# Mutating a nanobody against YoeB

The target is the bacterial endoribonuclease YoeB: MAMKAAKKLADGMRGGKKMIFTEQAFDEYQYFLTQDPKTIKKINKLLKEVFRTPFEGTGKPELQAGLDGGWSRRIDSANRMIYFPEGNGDVTIAQLRYHYMKSMTS

The starting nanobody, numbered sequentially like the target, is: QVQLVESGGGLVQAEGSLRLSCLVSGDVVNIFIMGWYRQAPGKQREFVARIFGDGTTGYADSVRGRFTISKDNSKKTLYLQMGSLQPEDTAVYYCRLNSGGDYWGQGTQVTVSS

A model of the two together, with the target as the first chain:
Amino acid sequence: MAMKAAKKLADGMRGGKKMIFTEQAFDEYQYFLTQDPKTIKKINKLLKEVFRTPFEGTGKPELQAGLDGGWSRRIDSANRMIYFPEGNGDVTIAQLRYHYMKSMTS
Amino acid sequence: QVQLVESGGGLVQAEGSLRLSCLVSGDVVNIFIMGWYRQAPGKQREFVARIFGDGTTGYADSVRGRFTISKDNSKKTLYLQMGSLQPEDTAVYYCRLNSGGDYWGQGTQVTVSS
Repeated sequence: MAMKAAKKLADGMRGGKKMIFTEQAFDEYQYFLTQDPKTIKKINKLLKEVFRTPFEGTGKPELQAGLDGGWSRRIDSANRMIYFPEGNGDVTIAQLRYHYMKSMTS
Repeated sequence: QVQLVESGGGLVQAEGSLRLSCLVSGDVVNIFIMGWYRQAPGKQREFVARIFGDGTTGYADSVRGRFTISKDNSKKTLYLQMGSLQPEDTAVYYCRLNSGGDYWGQGTQVTVSS
């Protein structure tokens, strides 16, 4: 089920293209909003880039071989943005905290 | 020793429907993503649909609106409900699991006749 907050963010954009947050990514976004305001500025910049140019830009965009079409961008030394460009121009944001490998081990 | 076994494939008329299942066996924890891929003869394997642990889904453009991915965690089963099938959907369909390792099923054949 798509994140309701992600749908609201995307509704401000023309043409039906959306940015979709998983529950995990939305919870992590709220964590940065309240606990790390300077990192949230980087995250917001990356979100705009990912939506417009999902395969190029800052943060060293990299296709992740272990994911089904998943990409990463570096937020900082500890955190990566994991996202999934969809074929219709939508982008799903799946994770913002830590590396995706760390979240899979617990 | 994680195994994925697909079933539910077969021959169906155009505009028909099929439901594929993927049974996951073995010790799997913290599933990040599961998905379906397909491969037609002479073509590269292509993405069809994915589902995250929280139920968020994604689809290839060619199937969006016609196919629905879902899962039943209690049965350890991933599903693909395929509707409005067309001959170009003919392929071997593969289940994929990403959970600390990358696992693939053996595939199930779907054939759509006109």

Every structure and every effect on binding described here comes from computation, not experiment.

## 1. I33F+G100D

I33F+G100D appears, in the prediction, to improve binding to the target. In the binder's CDR1, Ile33 rests on the target's Phe84, whereas the larger Phe33 lies against Leu67, plausibly a good hydrophobic match. CDR3 position 100 only grazes the target's Met104 as either glycine or aspartate. Hydrogen bonds also shift: binder Arg96 replaces Asn98 at the backbone of target Gly66, and binder Tyr37 loses its bond to target Asp68. Neither mutation can take sole credit, and both enter the parent sequence.

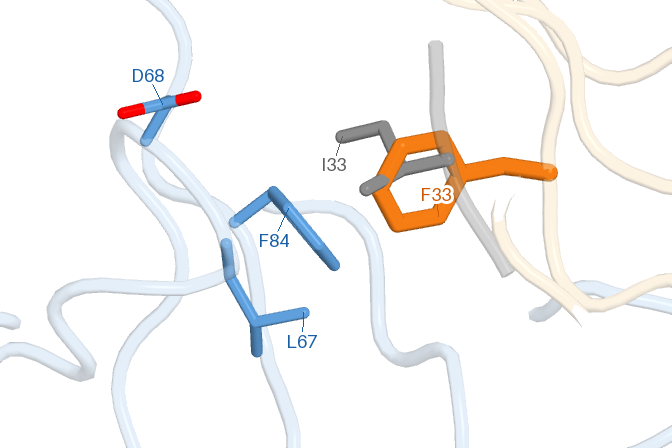
I33F near Leu67, Asp68 and Phe84, with the old side chain gray, the new one orange and target residues blue. Only one of the repeated predictions is pictured each time, with dashes for its possible hydrogen bonds; some don't hold up in repeat predictions, and the text doesn't count them.

## 2. F32N+D100W

F32N+D100W is predicted to be very unfavorable for binding. In the parent sequence, CDR1's Phe32 nestles among the target's Leu67, Ile82, Ala94 and Tyr100, while binder Asp100 is peripheral. The mutant cannot be placed reliably on the target. A small, polar asparagine probably suits this hydrophobic patch poorly, though the bulky tryptophan may contribute.

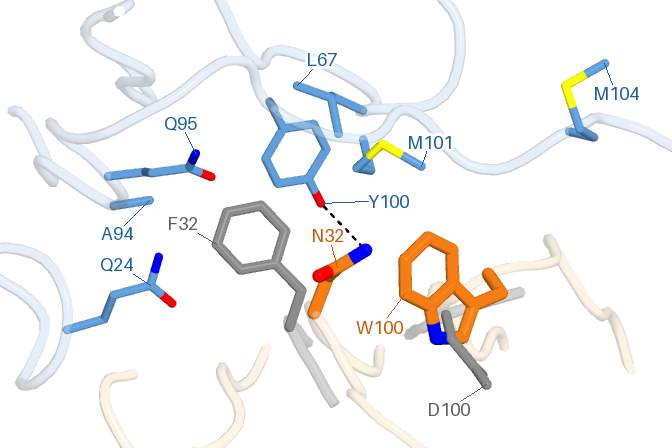
F32N+D100W with target residues including Leu67, Ala94, Tyr100 and Met104.

## 3. Y59G+S99Q

Let's talk about Y59G+S99Q. It leaves predicted binding about the same. CDR2 position 59 skims the target's Glu86 with or without its ring, and CDR3 position 99 gives up only a faint touch on target Met104. Binder Tyr37 and Phe47 gain contact with target Asp68, without evident benefit. The parent sequence is retained.

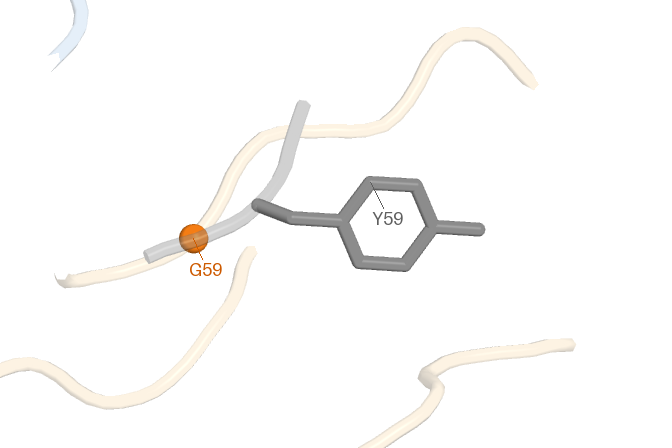
Y59G, with no target residue near enough to draw.

## 4. D54G+G101D

The binder with D54G+G101D is expected to bind the target more avidly than the parent sequence. CDR2's Asp54 contacts the target's Thr22 and Glu23 and hydrogen-bonds to the Glu23 backbone, but it also brings two negative charges together. Glycine gives up the bond and nearly all the contact, so relief of repulsion may explain the gain. CDR3's Asp101 has no lasting target contact. Elsewhere, binder Tyr37 regains its bond to Asp68, and binder Phe52 leaves target Thr92. Both mutations are carried forward.

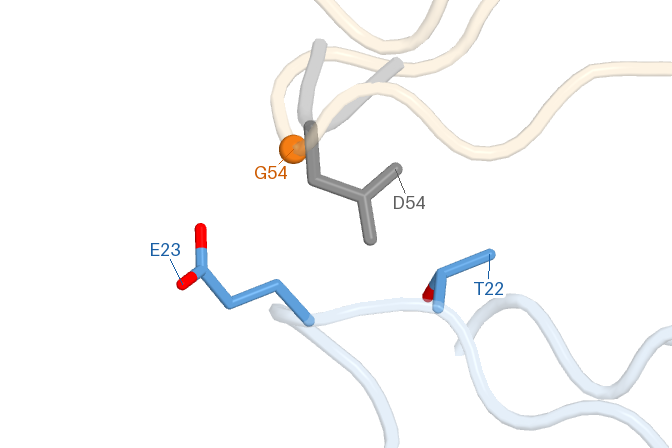
D54G beside the target's Thr22 and Glu23.

## 5. F32M+G54I

F32M+G54I appears to impair modelled binding severely. No dependable complex emerges. Flexible methionine may be a poor substitute for the flat Phe32 ring, which now also touches target Gln95, and isoleucine adds bulk near target Glu23.

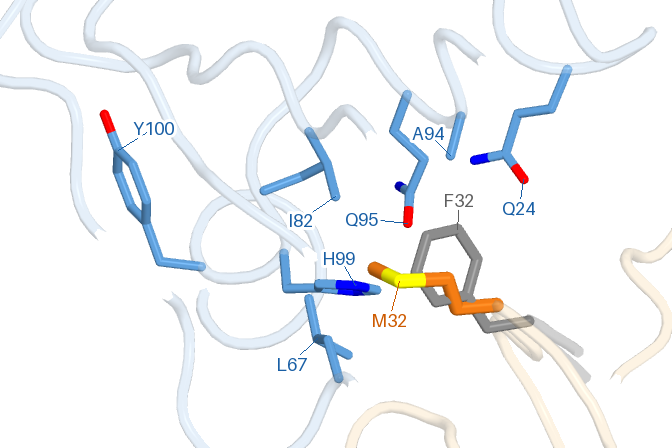
F32M with target residues including Leu67, Ile82, Ala94 and Tyr100.

## 6. F32W+S99A

F32W+S99A is computed to be strongly unfavorable for binding. The mutant's position on the target is uncertain. Binder Ser99 only brushes target Lys102, so suspicion falls on tryptophan, which may be too large for the space Phe32 occupies.

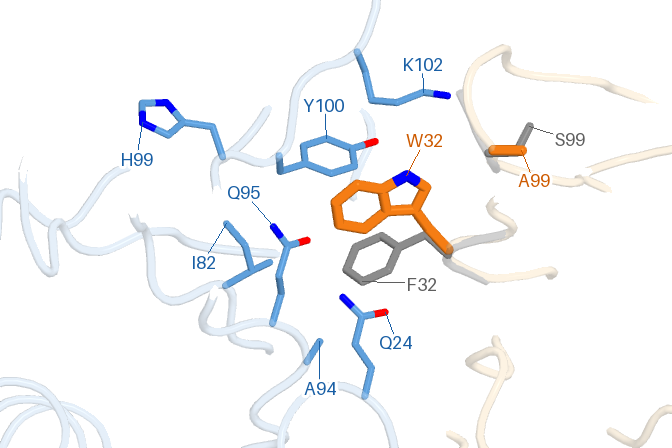
F32W+S99A overlaid on the earlier design's pose, near target residues including Ile82, Ala94, Tyr100 and Lys102.

## 7. F32R+N98A

Let's talk about F32R+N98A. It greatly hurts predicted binding. Binder Arg32 keeps contact with the target's Tyr100 but loses Leu67, Ile82, Ala94 and Gln95, consistent with a charged group avoiding a hydrophobic patch. In CDR3, alanine also removes the hydrogen bond from Asn98 to that same tyrosine.

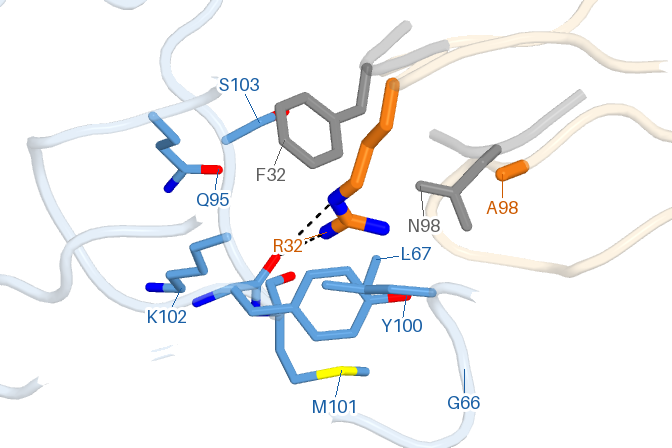
F32R+N98A with target residues including Gly66, Leu67, Gln95 and Tyr100.

## 8. F33L+G54D

The binder with F33L+G54D should, by prediction, bind less avidly than the parent sequence. Binder Leu33 trades target Leu67 for Phe84, resembling the original isoleucine, and binder Phe32 trades Gln95 for Phe84. Asp54 restores both the backbone hydrogen bond and the charge conflict at target Glu23. Recovering contacts evidently need not help, although either mutation could cause the decline.

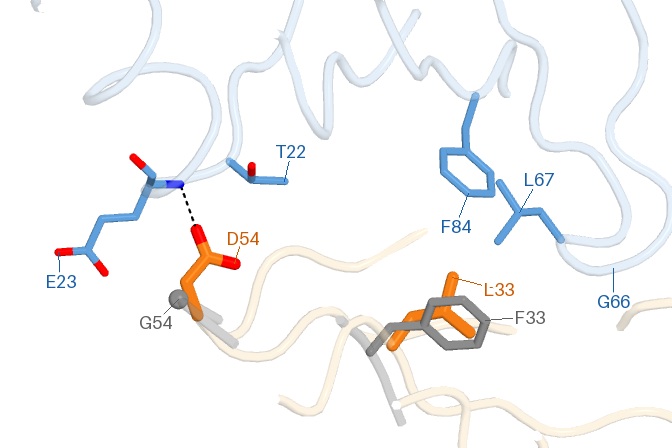
F33L+G54D near the target's Thr22, Glu23, Leu67 and Phe84.

## 9. F32I+R96I

F32I+R96I appears to weaken predicted binding sharply. The modelling finds no convincing arrangement. CDR3's Arg96 normally forms a salt bridge with target Asp68 and a hydrogen bond to the Gly66 backbone, and isoleucine's side chain can do neither. At binder position 32, isoleucine preserves hydrophobicity but not the ring's shape.

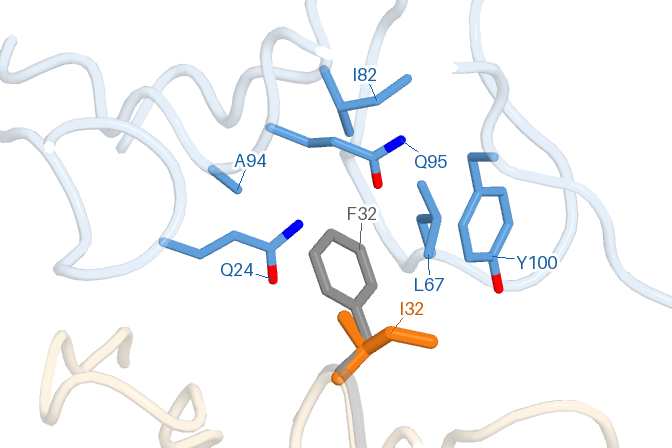
F32I superimposed on the earlier design's pose, near target residues including Leu67, Ile82 and Ala94.

## 10. F33Y+G58T

F33Y+G58T is highly unfavorable for computed binding. The binding geometry is left unresolved. Tyrosine adds a hydroxyl to the ring that meets target Leu67, while threonine adds a branched side chain in CDR2, where Gly58 just reaches target Glu86. Either addition might crowd the interface.

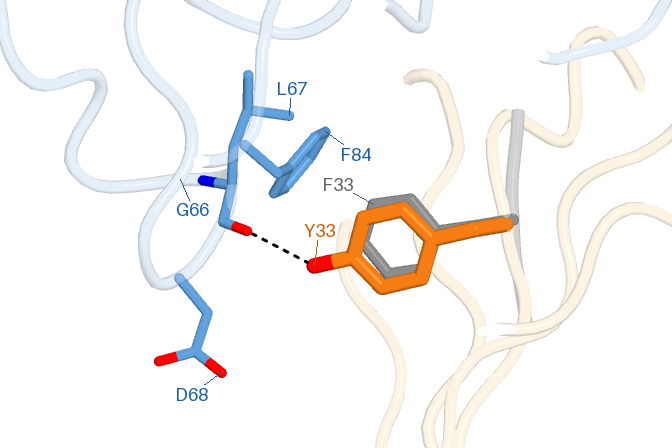
F33Y near the target's Gly66, Leu67, Asp68 and Phe84.

## 11. F32Q+F52N

Let's talk about F32Q+F52N. It badly hurts modelled binding. CDR2's Phe52 normally covers the target's Thr22, Phe84 and Ala94, sharing that alanine with binder Phe32. Replacing both rings with polar amides probably strips out much of the hydrophobic contact, and no trustworthy complex is found.

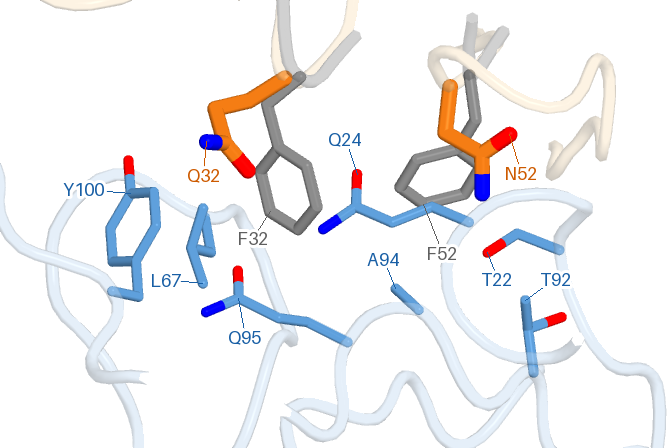
F32Q+F52N laid onto the earlier design's pose, with target residues including Thr22, Leu67 and Ala94.

## 12. F32Y+R96G

The binder with F32Y+R96G is predicted to bind less avidly than the parent sequence. It shifts on the target, and its Tyr32 retains Leu67 and Tyr100 but loses Ile82, Ala94 and Gln95. Binder Gly96 forfeits the links to target Gly66 and Asp68. The decline is milder than with F32I+R96I, perhaps because tyrosine keeps a ring of similar shape.

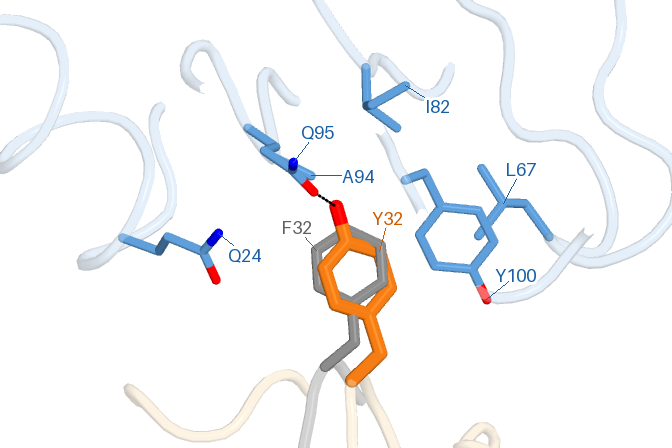
F32Y with target residues including Leu67, Ile82, Ala94 and Tyr100.

## 13. S99T+D102S

S99T+D102S appears to improve predicted binding. Neither new CDR3 residue holds a steady contact with the target, so direct interactions do not explain the result. The effect may be indirect: binder Phe33 now reaches target Phe84 as well as Leu67, and binder Asn98 hydrogen-bonds to the Gly66 backbone. Both mutations join the parent sequence.

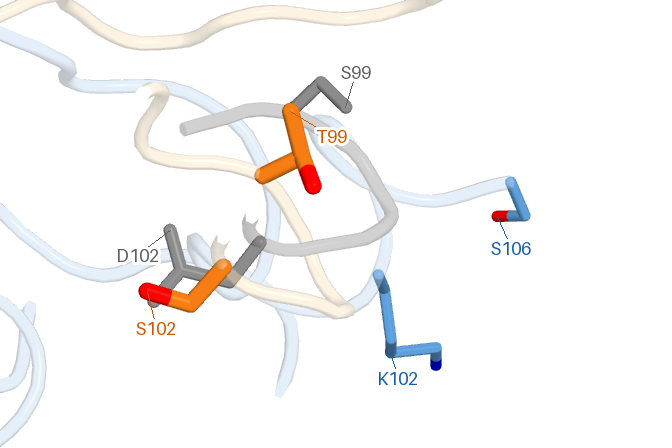
S99T+D102S near the target's Lys102 and Ser106.

## 14. F33D+F52V

F33D+F52V is expected to be very unfavorable for binding. The mutant has no well-defined position on the target. Both original rings contact target Phe84. Aspartate would put a charge against that hydrophobic surface, and valine is probably too short to span Thr22, Phe84 and Ala94.

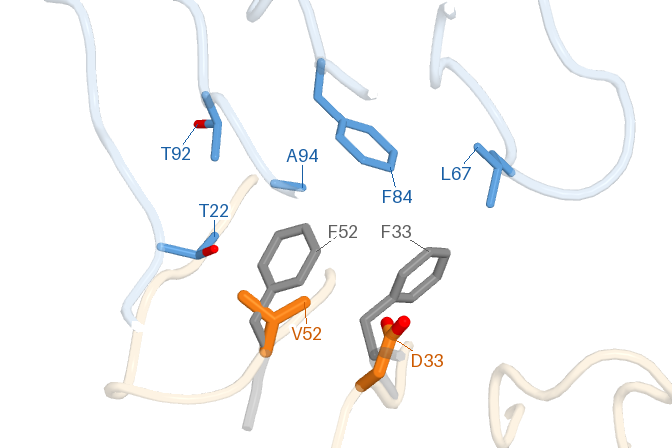
F33D+F52V overlaid on the earlier design's pose, with target residues including Thr22, Leu67 and Phe84.

## 15. F52I+D100H

Let's talk about F52I+D100H. It hurts computed binding substantially. The complex cannot be modelled with confidence. Binder Asp100 scarcely meets target Met101, so the lost Phe52 ring is the more obvious suspect, but histidine's role is not isolated.

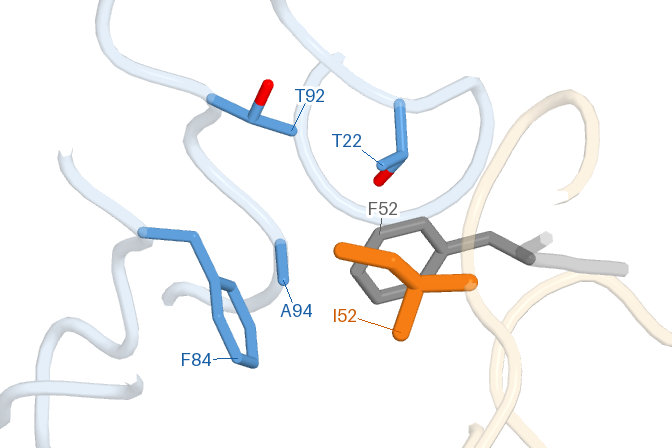
F52I near the target's Thr22, Phe84, Thr92 and Ala94.

## 16. F33V+D100N

The binder with F33V+D100N is expected to bind far less avidly than the parent sequence. Its short Val33 loses target Phe84 and hardly reaches Leu67, and its Arg96 loses the bond to Gly66. There are gains, including binder Asn100 against target Met101 and a backbone hydrogen bond from binder Thr99 to target Tyr100, but these apparently do not compensate.

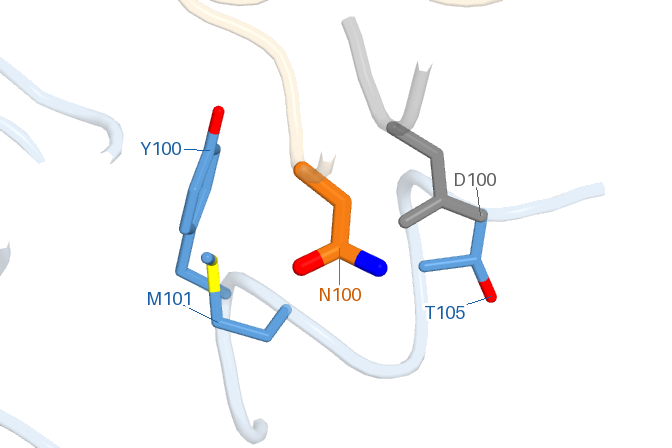
D100N near the target's Tyr100, Met101 and Thr105.

## 17. R50A+G54P

R50A+G54P appears to impair predicted binding markedly. No credible docked structure results. CDR2's Arg50 normally lies on target Phe84 and forms a salt bridge with Glu86, and alanine lacks both the reach and the charge. Proline may also distort the loop at binder position 54.

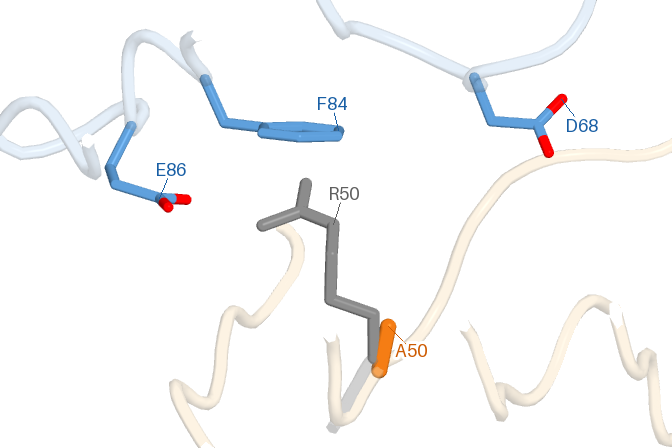
R50A superimposed on the earlier design's pose, near the target's Asp68, Phe84 and Glu86.

## 18. G58L+N98S

G58L+N98S is strongly unfavorable for modelled binding. The mutant's placement is unreliable. Serine may be too short to reproduce binder Asn98's bond to the target's Gly66 backbone. Leucine, like threonine earlier, may not fit at binder position 58, near target Glu86.

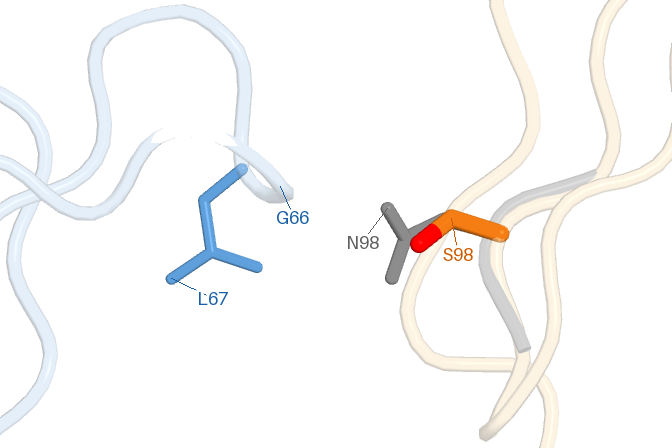
N98S laid onto the earlier design's pose, beside the target's Gly66 and Leu67.

## 19. F32M+G54F

Let's talk about F32M+G54F. It greatly reduces predicted binding. Binder Met32 contacts the target's Phe84 and Tyr100 instead of Leu67, Ile82, Ala94 and Gln95, suggesting that it does not fill the ring's place. Binder Phe54 leans on target Glu23, an unpromising partner for a hydrophobic ring, and binder Arg96 loses its bond to Gly66.

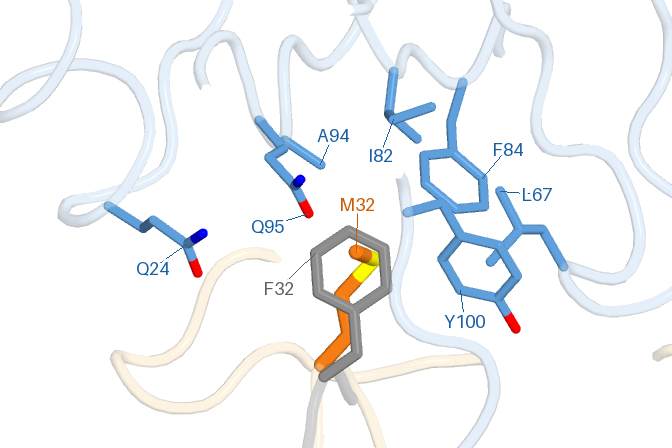
F32M with target residues including Leu67, Ile82, Phe84 and Tyr100.

## The resulting design

The best design is mutant 13, which carries I33F+D54G+S99T+G100D+G101D+D102S. It has a confidently modelled interface and is predicted to bind far better than the starting nanobody.

Its sequence is: QVQLVESGGGLVQAEGSLRLSCLVSGDVVNIFFMGWYRQAPGKQREFVARIFGGGTTGYADSVRGRFTISKDNSKKTLYLQMGSLQPEDTAVYYCRLNTDDSYWGQGTQVTVSS

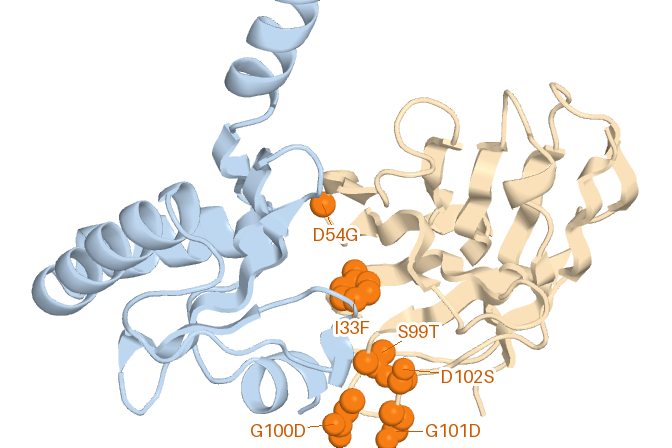
The final complex, with the target pale blue, the binder pale orange and side chains that differ from the start as orange spheres.

## What YoeB asks of a binder

The predictions favor phenylalanine at binder positions 32, 33 and 52, covering a largely hydrophobic surface formed by the target's Leu67, Ile82, Phe84 and Ala94. Every mutant that replaces one of these rings fares worse, whether the substitute is polar, aliphatic or another aromatic.

Around the rings, the models favor complementary charges and hydrogen bonds. Binder Arg50 pairs with target Glu86, binder Arg96 and Tyr37 engage Asp68, and Arg96 and Asn98 bond to the Gly66 backbone.

Glycine is preferred at binder positions 54 and 58. The predictions argue against added bulk at either site, and against a negative charge facing target Glu23. Binder positions 99 to 102 touch the target little, yet every improved mutant includes a change there, so they are worth exploring. Because mutations always come in pairs here, each single-residue preference remains an inference.